# Minibinder design review: Trp operon repressor

Target, Trp operon repressor: MTTDPYQSLVKHLTNCTDSTDIEKLLSALLTDKEQHDIANRIRIFDLLDRGITQRDISEQLGVGIATVSRGAKAKQSHDVSALLATHRDHS

Starting binder: LAGLSRRERRELHRDLKLLKAITKDWVASQSDDAAFIRRNYGHSSSRRIRRDARRRIAELEDDIPADNHTMAVFSIIIAELDRLAA

In silico complex, binder last:
């Protein structure tokens, strides 16, 4: 057993074989808040891409309008199309 | 990670780099907003305005440690993906 937690993490990453293994790893490494924040940002991108107004997104997700506006700016600065395709492909 | 297909590793790598970049911009935007509030309202003669400014700043800055940790986790995974591609 190694005494270096980073090497233990690297070994676990090497052994991941599918999306379920990755999900388990991320759930173990990220707090509930961190997971929630990432998920909400993806939801903001999805709703913006579908043409939902920023006000309606704020109301629907229960996030401040400043957060939604920040997401709109991020969507303009980054190409999120592949990320959204992955998100939408799981139904 | 070595057990994922080459396509799956590329997609994960792409998505994590994108999410990390977005998170970095998110932190920068929140930090800029907090600095603006501090500069313009943090020294107001009004106690009510100063208190409201402190609350808004705290809310903005509460996310920063979590986002920094998220980026660190993504960086570890990205580094392993880079190593496997070498």
């Amino acid at each position: 057993m190694t005494t270096d937690p980073y090497q233990s993490l690297v070994k676990h990453l090497t052994n991941c074989t599918d999306s379920t293994d990755i999900e388990k790893l991320l759930s173990a490494l990220l707090t509930d808040k961190e997971q929630h924040d990432i998920a909400n940002r993806i939801r903001i991108f999805d709703l913006l891409d579908r043409g939902i107004t920023q006000r309606d997104i704020s109301e629907q997700l229960g996030v401040g309008i400043a957060t939604v506006s920040r997401g709109a700016k991020a969507k303009q600065s980054h190409d999120v199309s592949a990320l959204l395709a992955t998100h939408r492909d799981h139904s | 990670l070595a057990g994922l297909s080459r396509r799956e590793r590329r997609e994960l790598h792409r998505d994590l780099k994108l999410l990390k970049a977005i998170t970095k911009d998110w932190v920068a935007s929140q930090s800029d907003d907090a600095a603006f509030i501090r500069r313009n309202y943090g020294h107001s003669s009004s106690r009510r305005i100063r208190r409201d400014a402190r609350r808004r700043i705290a809310e903005l800055e509460d996310d920063i440690p979590a986002d920094n940790h998220t980026m660190a986790v993504f960086s570890i995974i990205i580094a392993e993906l880079d190593r496997l591609a070498a």

All structures here were computed, and each effect on binding is a prediction from the modelled interface, not a measurement.

## Along the binder's second helix

The first step was R83V, at an arginine that only grazed target T14. Relative to the starting design, the variant was predicted to bind equally well. Valine made no lasting contact, suggesting that the arginine had contributed little.

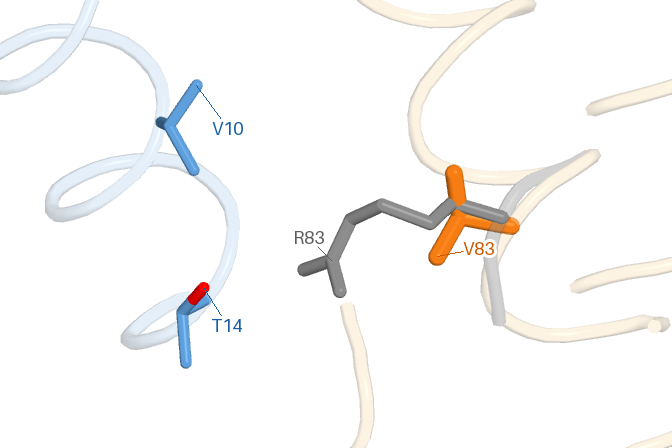
R83V near target V10 and T14, with the old side chain gray, the new one orange and target residues blue. The close-ups each come from a single predicted structure, whose polar contacts are dashed; the discussion ignores those that don't recur across predictions.

A66S replaced an alanine that rested against target K33 and E34. The modelled grip neither tightened nor loosened. Serine kept the E34 contact but not K33, and this polar patch seemed to accept either small side chain.

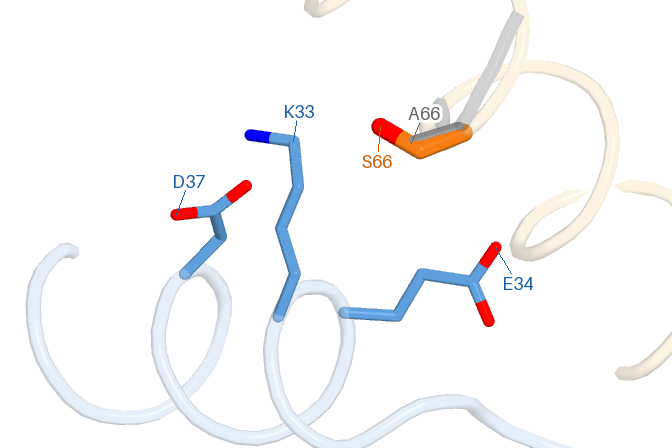
A66S with target K33, E34 and D37.

Next came D62N, at an aspartate that brushed target K33. It did not change predicted binding. Asparagine had no stable contact, so the lost charge had probably mattered little. The salt bridge to K33 came from binder D63.

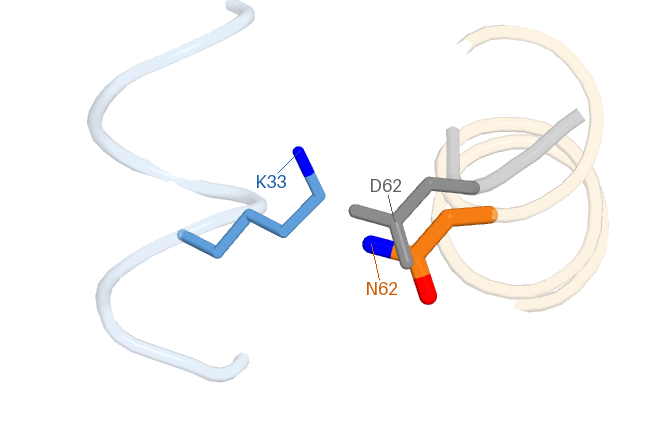
D62N with target K33.

I77F changed an isoleucine that lay against target L13. Here, predicted binding got better, and the variant became the working design. Phenylalanine kept L13 and also reached target I22, L25 and L26. The larger ring likely filled a hydrophobic pocket that isoleucine had only partly occupied.

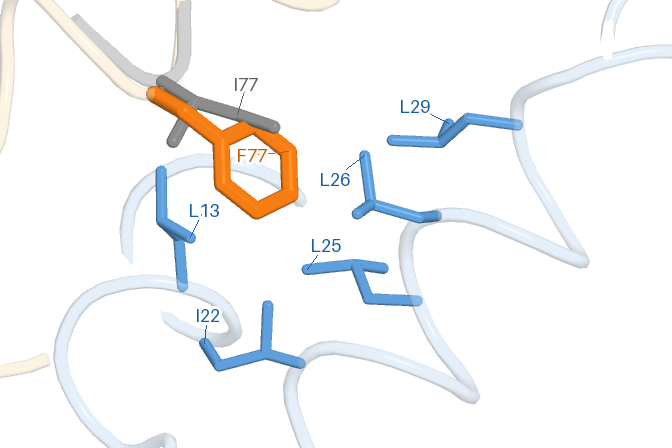
I77F with target L13, I22, L25, L26 and L29.

V73P altered a valine packed against target L29 and L30. Relative to the working design, it made a poorer predicted binder and was dropped. Proline touched the same leucines, but binder A66 lost contact with target E34. Lacking a backbone amide hydrogen, proline may have distorted the helix.

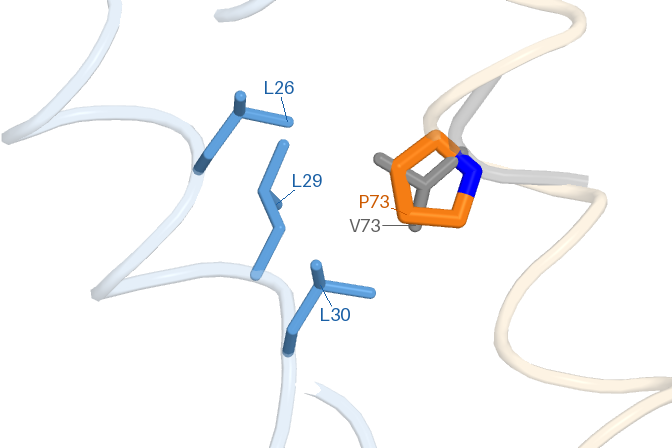
V73P with target L26, L29 and L30.

## Around target H78 and R70

I22V shortened a side chain in the binder's first helix that sat against target F45 and H78. The computed grip held steady, and the edit was not kept. Valine preserved both contacts, which probably explains the tie. Elsewhere, binder L4 replaced F77 against target I22, and binder L19 settled onto target L83.

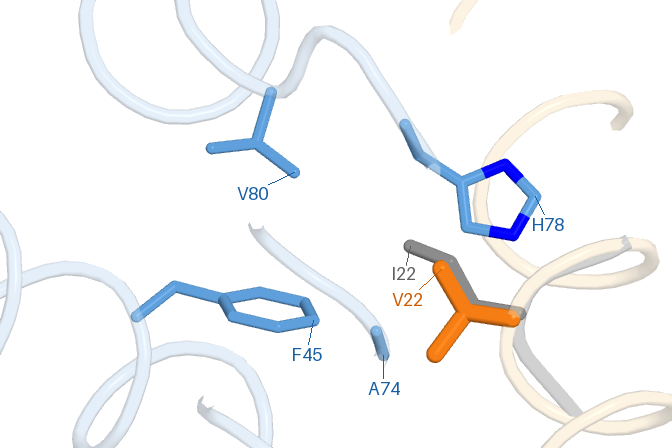
Binder edit I22V with target F45, A74, H78 and V80.

The next step, L60F, returned to the second helix, where leucine skimmed target R70. It left predicted binding unchanged. The ring likewise only skimmed R70, apparently too far out for extra bulk to matter.

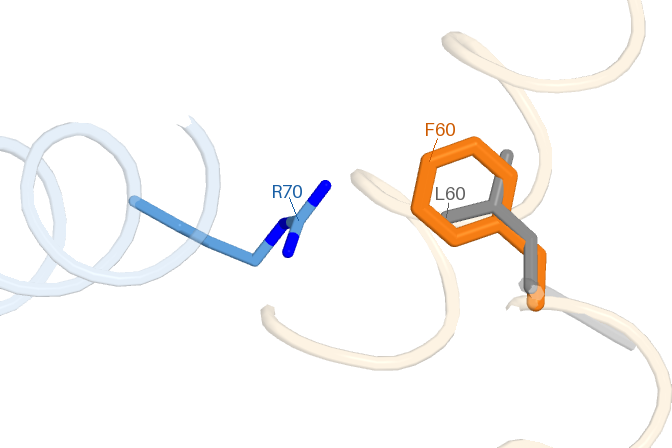
L60F with target R70.

A21N replaced an alanine in marginal contact with target H78. Computed binding stayed where it was. Asparagine remained just as peripheral, and its amide found no hydrogen-bond partner on the target.

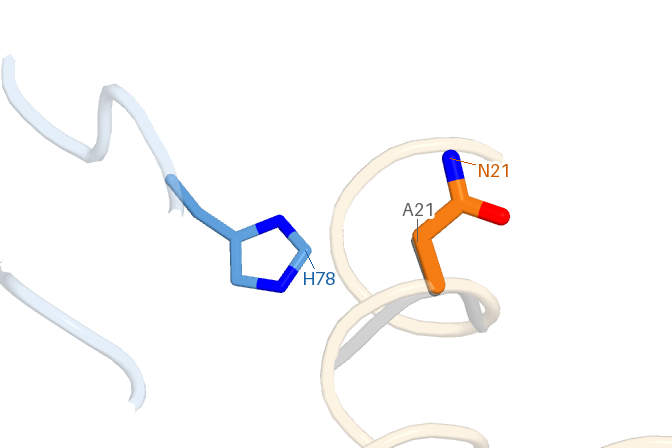
A21N with target H78.

L60I revisited the leucine at the fringe of target R70. The result was predicted to be equivalent to the working design. Isoleucine made no consistent contact, while distant binder G3 gained a backbone hydrogen bond to target C16. Both edits at position 60 suggested that it carried little of the interface.

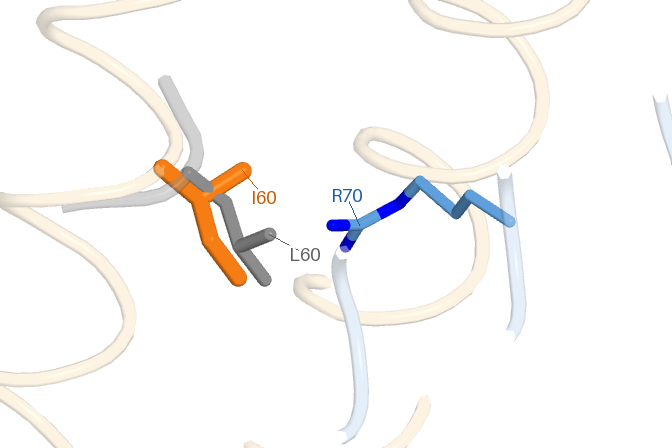
L60I with target R70.

W26E replaced a tryptophan that spread across target R41, R70, G71 and A74. The modelled grip was no tighter or looser, so tryptophan stayed. Glutamate lay along R70 and formed a salt bridge with it, perhaps offsetting the lost ring contacts. Binder S29 lost its hydrogen bond to R70, and binder L19 gained packing against target L83.

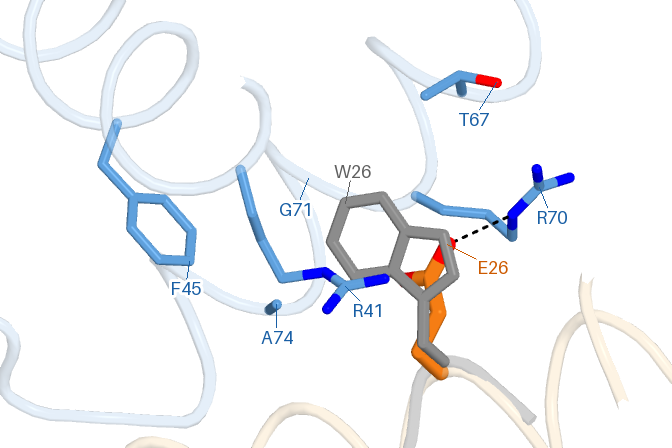
W26E with target R41, F45, T67, R70, G71 and A74.

## Near the target's T14 to D18 stretch

R83Q was another edit of the arginine that grazed target T14. It made no difference to predicted binding. Like valine, glutamine formed no lasting contact, again marking this position as peripheral.

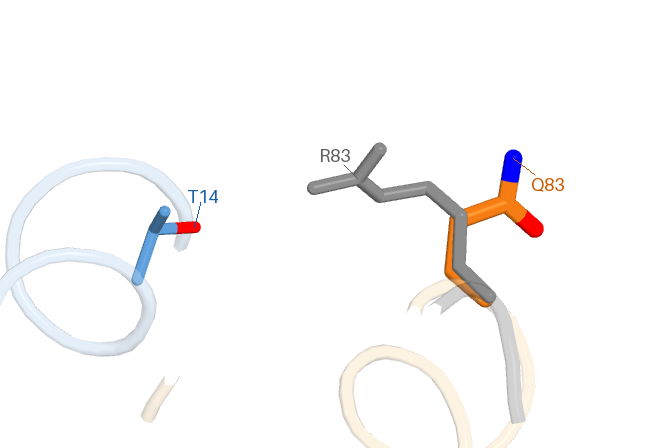
R83Q with target T14.

L4H changed a leucine in the binder's N-terminal loop that leaned on target D18. Computed binding remained level, and leucine was retained. Histidine hydrogen-bonded to the backbone of target C16 and D18, and packed against both as well as T17 and I22. The richer contacts did not explain the tie, though stripping water from polar groups can cancel what new hydrogen bonds provide.

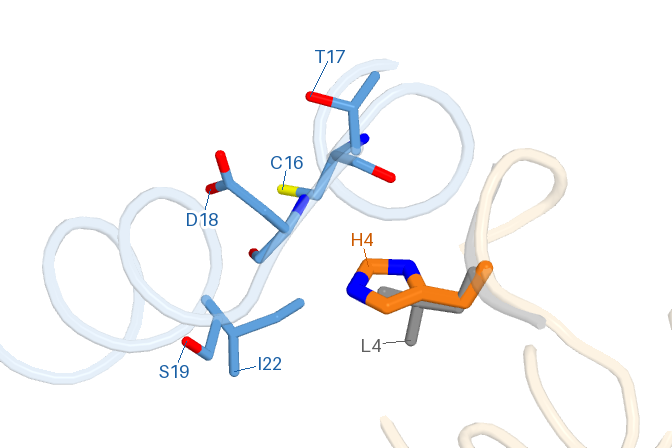
L4H with target C16, T17, D18, S19 and I22.

## The face of the binder's first helix

I22F put a ring in place of the binder isoleucine that met target F45 and H78. The variant was predicted to be a poorer binder than the working design and was set aside. Phenylalanine kept those contacts and added target R41 and A74. Binder D15 also gained a hydrogen bond to target T86, and binder L19 packed against target L83. Since the smaller valine had been tolerated, the ring may have crowded the site, although the contacts alone showed no penalty.

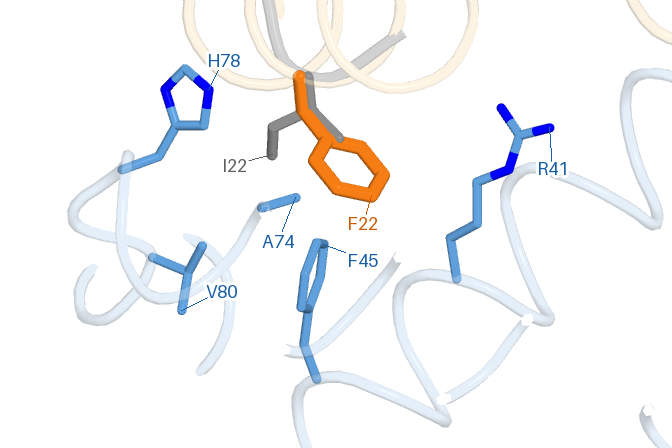
Binder edit I22F with target R41, F45, A74, H78 and V80.

L19H replaced a leucine that lightly touched target L83. The predicted grip was unaltered, and the edit was not carried forward. Histidine packed against target I42 and L83, while binder F77 lost touch with target I22. A polar ring may have gained little from these hydrophobic neighbors.

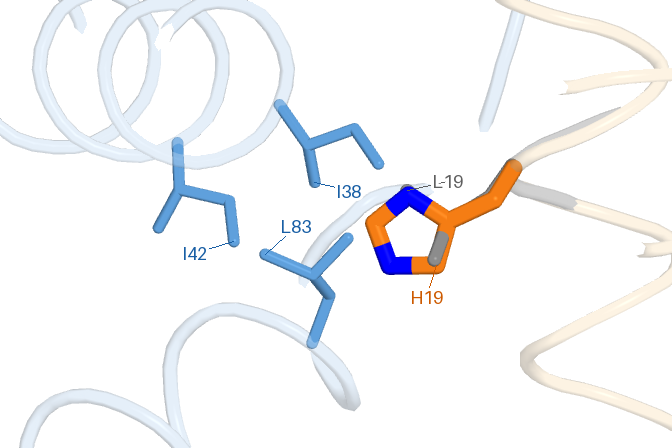
L19H with target I38, I42 and L83.

Then came W26F, at the tryptophan covering target R41, R70, G71 and A74. It helped predicted binding, and this variant, still carrying I77F, became the working design. Phenylalanine kept R41, R70 and G71 but no longer reached A74. Binder L4 picked up target T17, and binder F77 lost target I22. The contacts gave no clear reason for the gain, but the compact ring may have fitted more comfortably between the arginines.

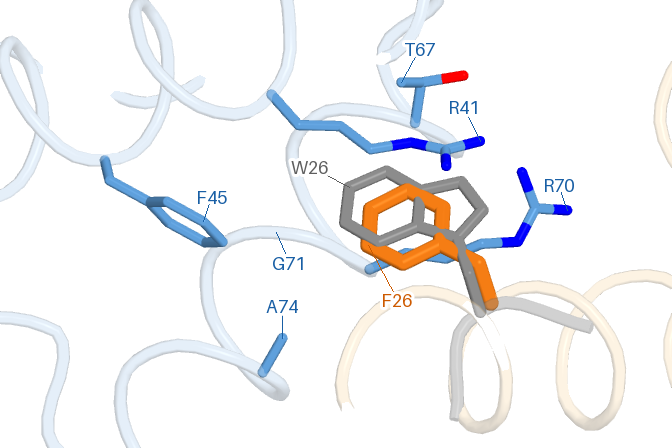
W26F with target R41, F45, T67, R70, G71 and A74.

F26D exchanged that ring, seated on target R41, R70 and G71, for a short acid. Predicted binding got worse, so phenylalanine stayed. Aspartate formed a salt bridge with R41 but lost the packing. Binder D67 lost its own bridge to R41, binder S29 lost its hydrogen bond to R70, and binder I22 gained contact with target A74. Aspartate probably just displaced an existing charge partner, whereas the longer glutamate had both paired with R70 and packed along it.

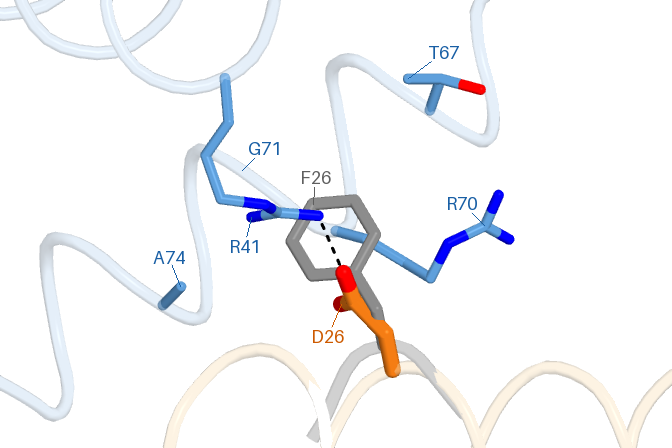
F26D with target R41, T67, R70, G71 and A74.

## What the target wants from a binder

The best design combined I77F and W26F. It had a confidently modelled interface and was predicted to bind far better than the starting design.

Final binder: LAGLSRRERRELHRDLKLLKAITKDFVASQSDDAAFIRRNYGHSSSRRIRRDARRRIAELEDDIPADNHTMAVFSIFIAELDRLAA

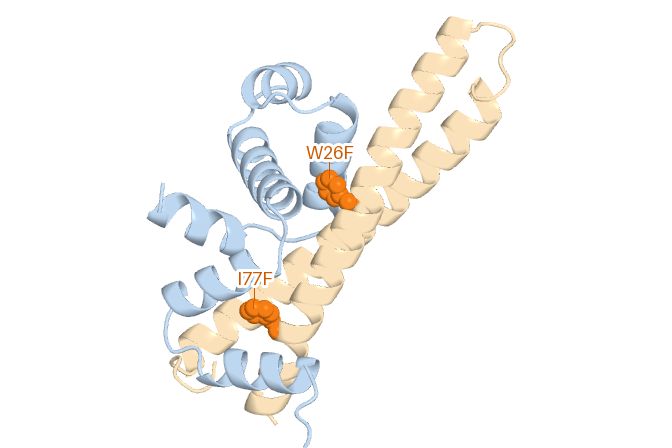
The final complex, with the target pale blue, the binder pale orange and side chains changed from the start as orange spheres.

The predictions favored phenylalanine at two binder positions. F77 ended up against target L13, L25, L26 and L29, where a large hydrophobic ring outperformed isoleucine. F26 lay on target R41, R70 and G71, where it outperformed both tryptophan and aspartate. Binder position 22, against target F45 and H78, suited isoleucine or valine, and position 73 suited valine over proline against target L29 and L30.

Other modelled contacts were never edited, so their individual worth remains untested. Binder L18 packed against target H78, V80 and L83, while binder T70 and F74 met target I38. Binder D33, D63 and D67 formed salt bridges with target R70, K33 and R41, respectively. Binder D25, S29, H69 and E80 hydrogen-bonded to target H78, R70, E34 and T14, in that order, and the binder's N-terminal backbone bonded to target L13, T14 and C16.

The edits tried at binder positions 4, 19, 21, 60, 62, 66 and 83 made little predicted difference. The predictions argued against proline at 73, phenylalanine at 22 and aspartate at 26, and against assuming that added contacts mean a better fit.